User: The target is a PepSY domain-containing protein from Gammaproteobacteria, possibly one domain of it.

Target sequence: RDAGTIKSFEELNKNAIAKHPGSSVHDTELEEEYGRYIYQVELRDPQGVKWDLELDAATGAVLKDHQAD

Starting nanobody, numbered sequentially: QVQLVESGGGSVQAGGSLRLSCAASGKTFGLKAVGWFRQAPGKEREGVAALISIGDETYYADSVKGRFTVSLDNAKNTVYLQMNSLKPEDTALYYCAAVESKKFRFLGPESYDYWGQGTQVTVSA

In silico complex, binder last:
Amino acid sequence: RDAGTIKSFEELNKNAIAKHPGSSVHDTELEEEYGRYIYQVELRDPQGVKWDLELDAATGAVLKDHQAD
Amino acid sequence: QVQLVESGGGSVQAGGSLRLSCAASGKTFGLKAVGWFRQAPGKEREGVAALISIGDETYYADSVKGRFTVSLDNAKNTVYLQMNSLKPEDTALYYCAAVESKKFRFLGPESYDYWGQGTQVTVSA
Repeated sequence: RDAGTIKSFEELNKNAIAKHPGSSVHDTELEEEYGRYIYQVELRDPQGVKWDLELDAATGAVLKDHQAD
Repeated sequence: QVQLVESGGGSVQAGGSLRLSCAASGKTFGLKAVGWFRQAPGKEREGVAALISIGDETYYADSVKGRFTVSLDNAKNTVYLQMNSLKPEDTALYYCAAVESKKFRFLGPESYDYWGQGTQVTVSA
């Protein structure tokens, strides 16, 4: 049990939504690779546009941000 | 190589509470998450809540946030779903599921490797 190695999902979602204000979270995924955690989140903005983001779960930094489908 | 058994389902009136249990056995070392899912008649199975092993973080579907709580009893190897303020729309067959994979969608049934048989929850108006 590794407490404190990643940011809370609430904080990660807040960071993601800051990139596309007014969005809601519609899907979430976590990937572990070599002890690192990548948080992937799909947002739906107020116009219904979908955005796929990846965040470094430890730092909260946005690594990828692009329009989905 | 992991067995999951749900219990605690039943019938309650709207506004009531139930606690579901998911007892895990077998080779549970390495599980990345345990999730609760539900399926109402004529609807697709949907994710309700998940307990993610890293950081002991929990994640909830918007429809249950604030009403349902996931917890873990390590000594009993059992995950609980506490359901408060139940509504008729919460009526469904509830499943416990677990993930071994290092990449998974928190509330996506396709990501989960092991499944229980389900326990029925019925909420009357």

All structures and binding changes here are computed predictions, not measurements.

The first step puts tryptophan in place of the binder's Glu57, which touches the target's Ser8 and Phe9, and proline in place of Phe106, which touches the target's Phe9, Thr28, Glu29, Leu30 and Tyr39 and forms a backbone hydrogen bond with Thr28. Would you expect this to help engagement?

Expert: No, it should hinder engagement, and no reliable pose emerges. Proline lacks an amide hydrogen and may disrupt the backbone pairing, though either change could be responsible. The starting design remains the running best.

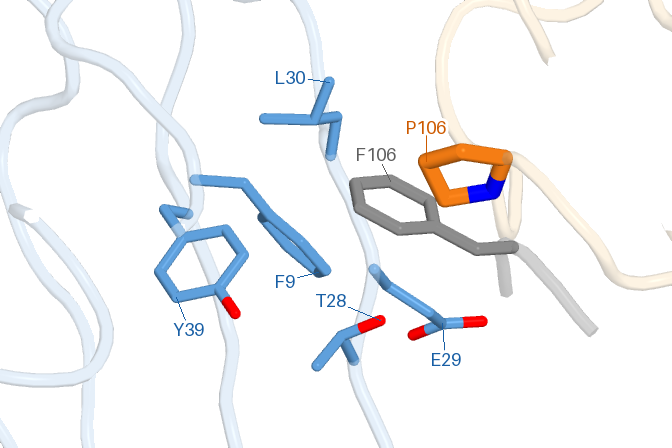
Proline in place of Phe106 near the target's Phe9, Thr28 and Leu30, with the old side chain gray, the new one orange and target residues blue. Each close-up shows one of several predicted models, with close polar atoms joined by dashes; only those that persist from model to model count as bonds in the text.

User: Phe104 in CDR3 rests against the target's Leu30, and their backbones hydrogen-bond. Does valine in its place make a better binder?

Expert: No, a far worse one is predicted, with no dependable pose. The large aromatic ring may provide packing that valine cannot.

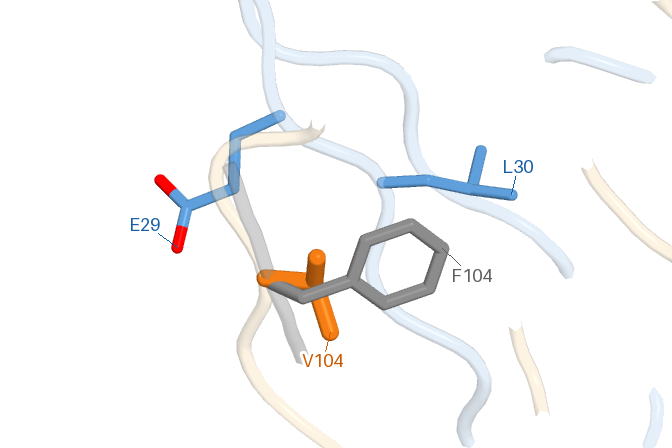
Valine in place of Phe104, overlaid on the earlier pose, by the target's Glu29 and Leu30.

User: Lys102 in CDR3 forms a backbone hydrogen bond with the target's Glu32. Could asparagine in its place cost some grip?

Expert: No, the predicted grip stays about as before, so lysine stays. The bond survives, probably because it needs only the backbone, although the binder's Lys32 loses its salt bridge to the target's Glu32.

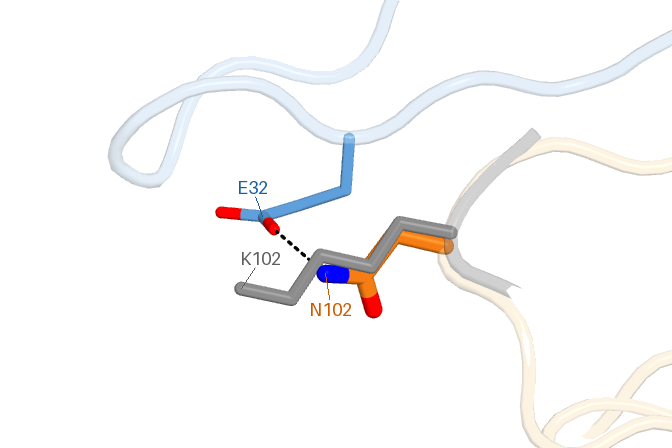
Asparagine in place of Lys102, by the target's Glu32.

User: In CDR2, Ile52 touches the target's Phe9, and Ile54 its Ile6 and Tyr37. Say whether valine in place of both hurts or helps.

Expert: It helps in the prediction, and this becomes the running best. The valines keep those contacts, while the binder's Glu57 gains a hydrogen bond to the backbone of Phe9 and its Tyr59 now touches that residue. Smaller side chains may let the loop settle closer, but neither change can be credited alone.

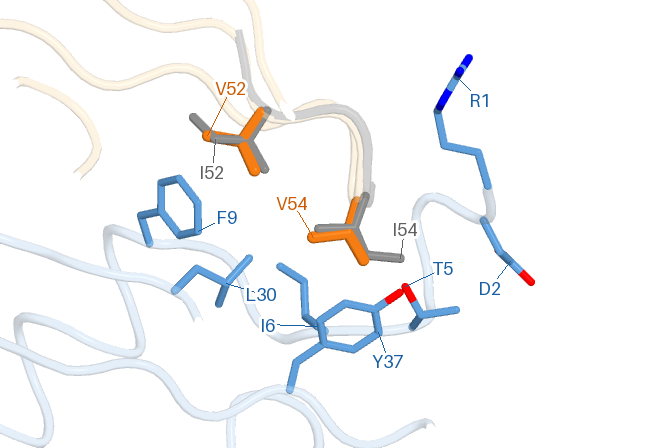
Valines in place of Ile52 and Ile54, near the target's Ile6, Phe9 and Tyr37.

User: Lys102 now lies against the target's Glu32 as well as bonding to its backbone. Would you expect arginine in its place to help?

Expert: No, predicted engagement seems unaffected, and the change is not kept. Arginine offers the same charge and makes the same contacts.

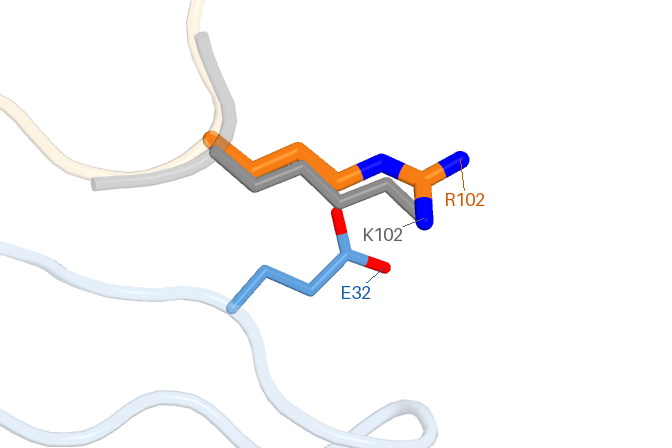
Arginine in place of Lys102, by the target's Glu32.

User: Next come alanine in place of Asp56, which has no steady target contact, and phenylalanine in place of Glu57, which touches the target's Ser8 and Phe9 and bonds to the latter's backbone. Does this make a better binder?

Expert: No, a far worse one is predicted. The ring spreads across the target's Ile6 through Phe9, but the hydrogen bond goes, as does the contact between the binder's Tyr59 and Phe9. Alanine still makes no steady contact, yet it could affect the loop's shape, so the cause is uncertain.

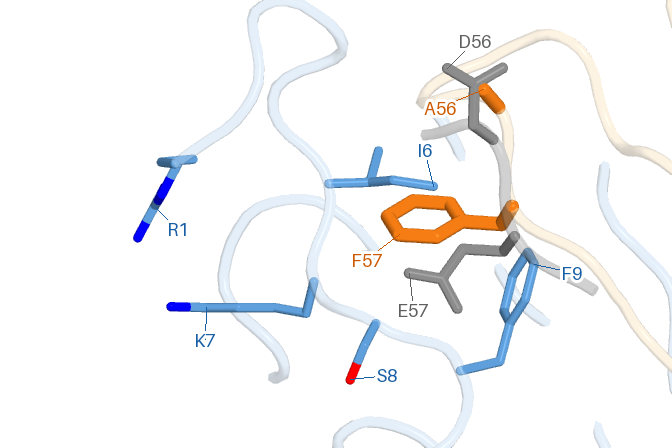
Alanine in place of Asp56 and phenylalanine in place of Glu57, near the target's Ile6, Lys7, Ser8 and Phe9.

User: Gly55 only grazes the target's Ile6, and Tyr59 lies against its Phe9 and Thr28. Could aspartate in place of Gly55 and arginine in place of Tyr59 cost some grip?

Expert: Yes, the predicted grip loosens greatly. Aspartate hydrogen-bonds along the target's Gly4, Thr5 and Ile6, and arginine bonds to Thr28, but the tyrosine's packing is gone. That loss may outweigh the new polar contacts, though the changes are not separated.

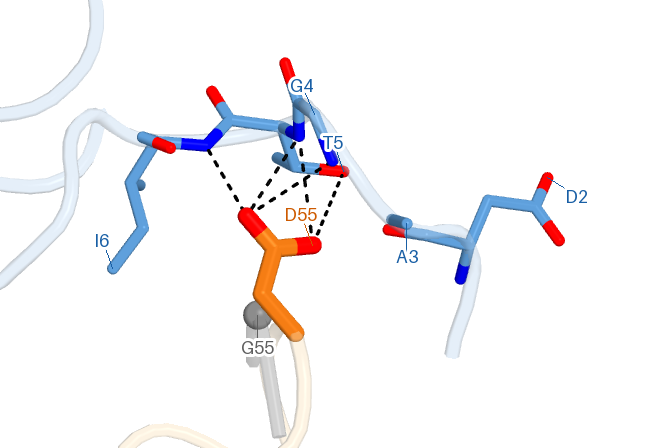
Aspartate in place of Gly55, near the target's Gly4, Thr5 and Ile6.

User: Say whether methionine in place of Gly55, that same glancing neighbour of the target's Ile6, hurts or helps.

Expert: Neither, by prediction, so glycine stays. Methionine reaches the target's Ile6 and Phe9, suggesting there is room here but little to gain from filling it.

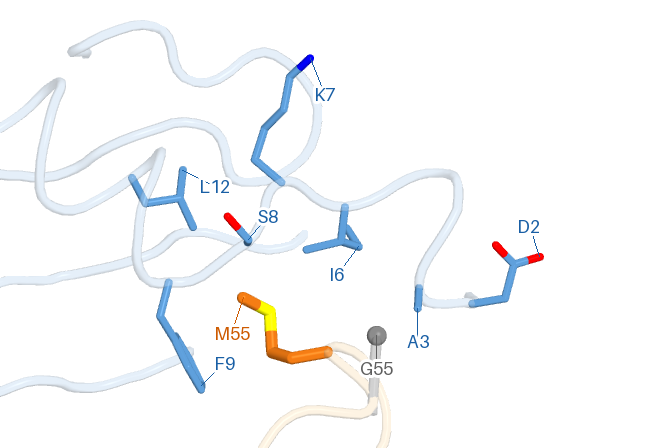
Methionine in place of Gly55, near the target's Ile6 and Phe9.

User: Phe106 contacts the target's Phe9, Thr28, Glu29, Leu30 and Tyr39. Would you expect leucine in its place to help?

Expert: Yes, it should help greatly, and this becomes the running best. Leucine touches just Phe9 and Thr28, keeping the backbone bond to Thr28. In CDR2, Val52 gains the target's Leu30, Val54 gains Thr5 and Ser53 hydrogen-bonds to Asp2, while Glu57 loses its bond to Phe9. A smaller hydrophobic residue may let the neighbouring loop seat better.

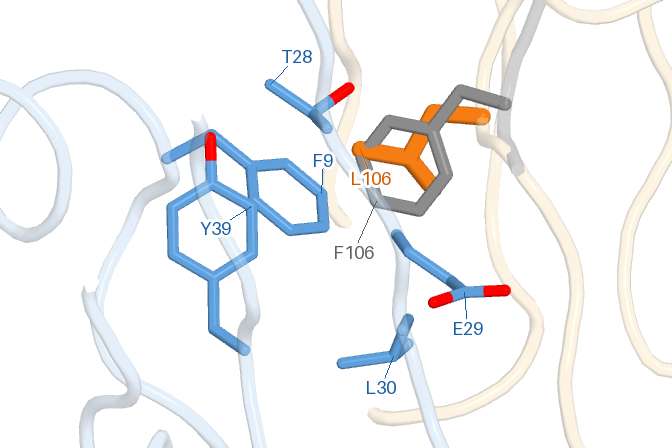
Leucine in place of Phe106, near the target's Phe9, Thr28, Leu30 and Tyr39.

User: Lys102 still touches the target's Glu32 and bonds to its backbone. Does arginine in its place make this version a better binder?

Expert: No, it is predicted to be about the same. The contacts are unchanged, and lysine stays.

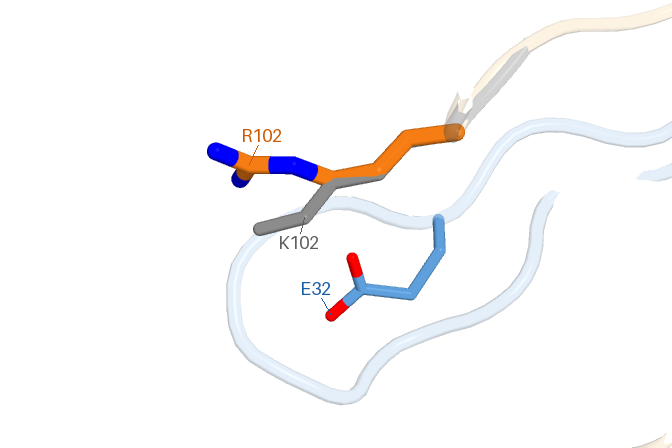
Arginine in place of Lys102, beside the target's Glu32.

User: Lys103 in CDR3 lies against the target's Glu29 and Glu31. Could tyrosine in its place cost some grip?

Expert: Yes, the predicted grip loosens. Tyrosine touches both and hydrogen-bonds to Glu29, but a positive charge probably suits these acidic neighbours better.

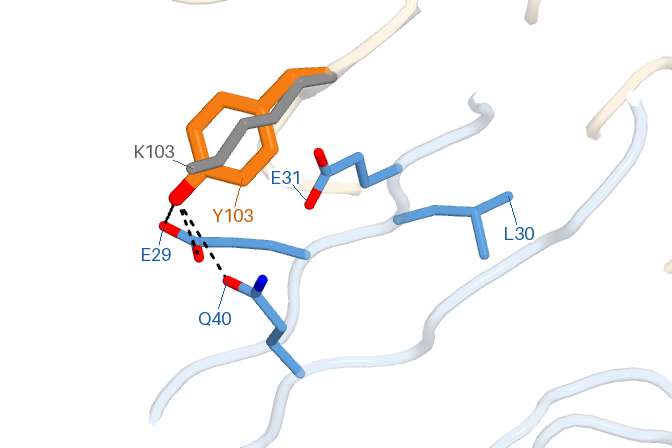
Tyrosine in place of Lys103, near the target's Glu29 and Glu31.

User: Tyr59 touches the target's Phe9 and Thr28, and Phe104 pairs with its Leu30. Say whether aspartate in place of Tyr59 with isoleucine in place of Phe104 hurts or helps.

Expert: It hurts badly in the prediction, leaving no trustworthy pose. Each change removes an aromatic ring from a hydrophobic contact, and either could be the cause.

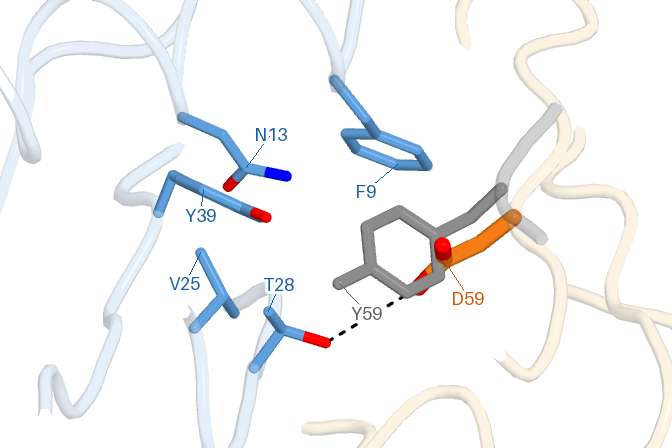
Aspartate in place of Tyr59, near the target's Phe9 and Thr28.

User: Val52 touches the target's Phe9 and Leu30, and Phe104 also meets Leu30. Would you expect threonine in place of Val52 and arginine in place of Phe104 to help?

Expert: No, it should severely hinder engagement, and the pose is unresolved. Both changes bring polar groups to a greasy patch, a plausible problem, though their shares are unknown.

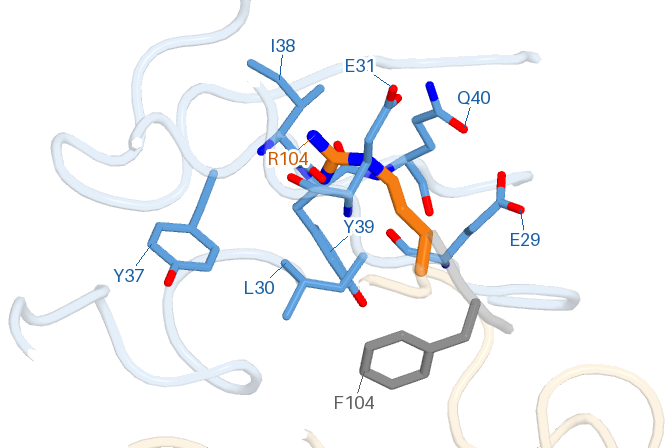
Arginine in place of Phe104, overlaid on the earlier pose, near the target's Leu30, Tyr37 and Tyr39.

User: Glu57 now lies along the target's Ile6, Ser8 and Phe9. Does aspartate in its place make a better binder?

Expert: No, a far worse one is predicted. Aspartate keeps Ile6 and Phe9 but loses Ser8. With the charge unchanged, reach seems to matter.

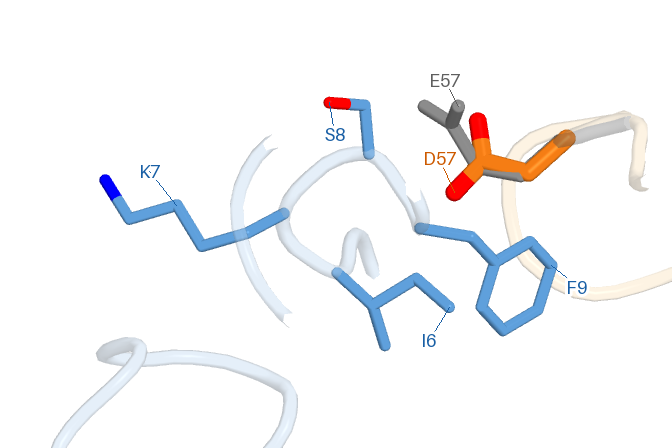
Aspartate in place of Glu57, near the target's Ile6, Ser8 and Phe9.

User: Could tryptophan alone in place of Glu57, beside the target's Ile6, Ser8 and Phe9, cost some grip?

Expert: Yes, the predicted grip loosens sharply. Tryptophan touches Ile6, Phe9 and Leu30 but not Ser8. The binder's Ser53 loses its bond to the target's Asp2, and Val54 loses Thr5 and Ile6, suggesting that the bulky ring displaces CDR2.

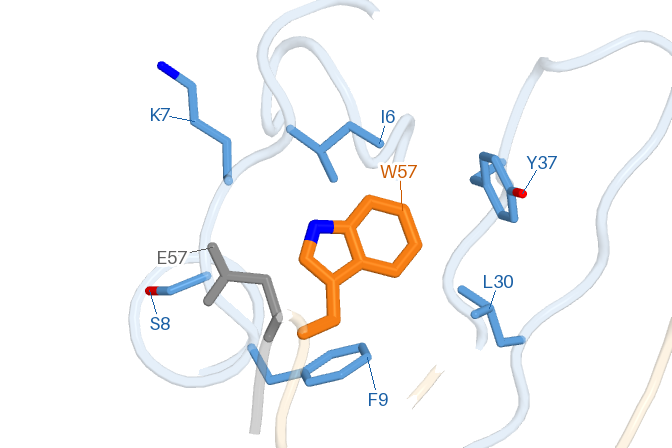
Tryptophan in place of Glu57, near the target's Ile6, Phe9 and Leu30.

User: The binder's Lys32, in CDR1, now forms a salt bridge with the target's Asp2, while Lys102 meets the target's Glu32. Say whether phenylalanine in place of Lys32 with arginine in place of Lys102 hurts or helps.

Expert: It helps in the prediction, and this becomes the running best. Phenylalanine nestles against the target's Leu30, Glu32 and Tyr37. Arginine keeps the backbone bond and forms salt bridges with Asp2 and Glu32, and the binder's Asn74 bonds to the target's Arg1. Arginine alone was neutral, so the gain may come from the ring, or from arginine taking over Asp2 alongside it.

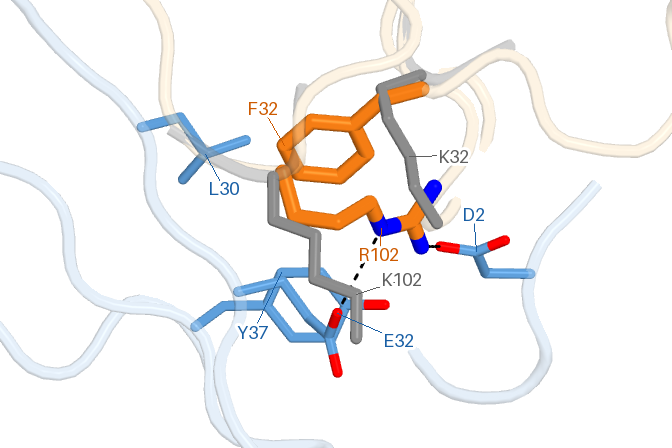
Phenylalanine in place of Lys32 and arginine in place of Lys102, near the target's Asp2, Leu30, Glu32 and Tyr37.

User: Val52 touches the target's Phe9 and Leu30, and Arg102 bridges its Asp2 and Glu32. Would you expect isoleucine in place of Val52 and lysine in place of Arg102 to help?

Expert: No, it should hinder engagement. Isoleucine loses Leu30, lysine keeps Glu32 but loses Asp2, and the bond from the binder's Asn74 to Arg1 disappears. Either reversal could account for the decline.

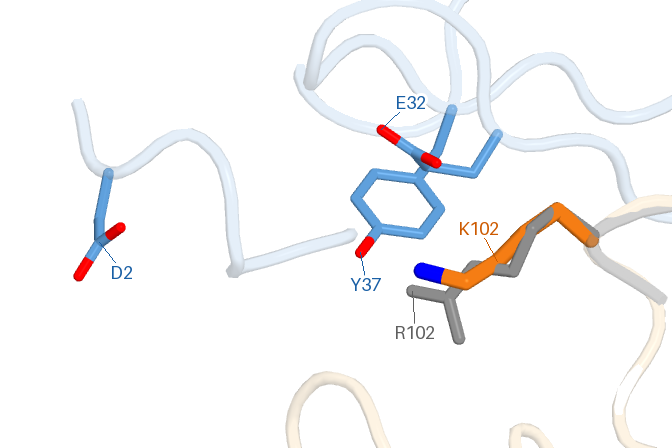
Lysine in place of Arg102, near the target's Asp2 and Glu32.

User: Which design is best overall, and what does this target want?

Expert: The best carries Phe32, Val52, Val54, Arg102 and Leu106. It has a confidently modelled interface and is predicted to bind far better than the start.

Its sequence: QVQLVESGGGSVQAGGSLRLSCAASGKTFGLFAVGWFRQAPGKEREGVAALVSVGDETYYADSVKGRFTVSLDNAKNTVYLQMNSLKPEDTALYYCAAVESRKFRLLGPESYDYWGQGTQVTVSA

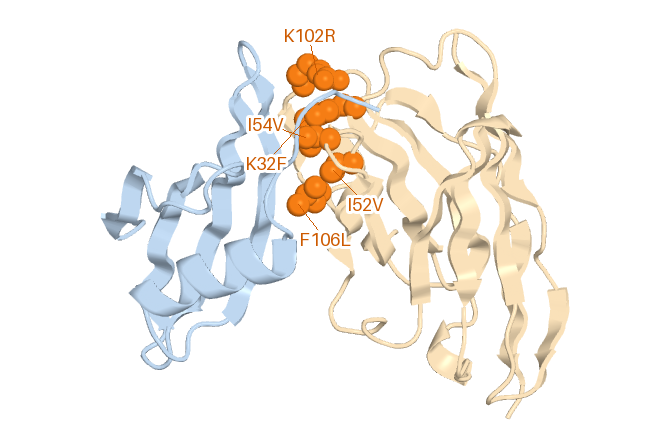
The final complex, with the target pale blue, the binder pale orange and side chains that differ from the start as orange spheres.

The predictions favor a CDR3 whose backbone at 102, 104 and 106 pairs with the target's strand at Glu32, Leu30 and Thr28. Positive side chains suit that strand's acidic face: the binder's Lys103 sits by Glu29 and Glu31, and Arg105 bridges Asp27. Position 102 is tolerant, though arginine accompanies Phe32 in the best design.

Against the target's Ile6, Phe9, Leu30 and Tyr37, they favor modest hydrophobic residues at 52, 54 and 106, with aromatic rings at 32, 59 and 104. Glutamate is preferred at 57, beside the target's Ser8.

They disfavor replacing Phe104, shortening Glu57 or making it aromatic, and trading Lys103 for tyrosine. Charged replacements for Tyr59 and proline at 106 are suspect too, though seen only in paired changes. Added contacts alone do not ensure better predicted binding here.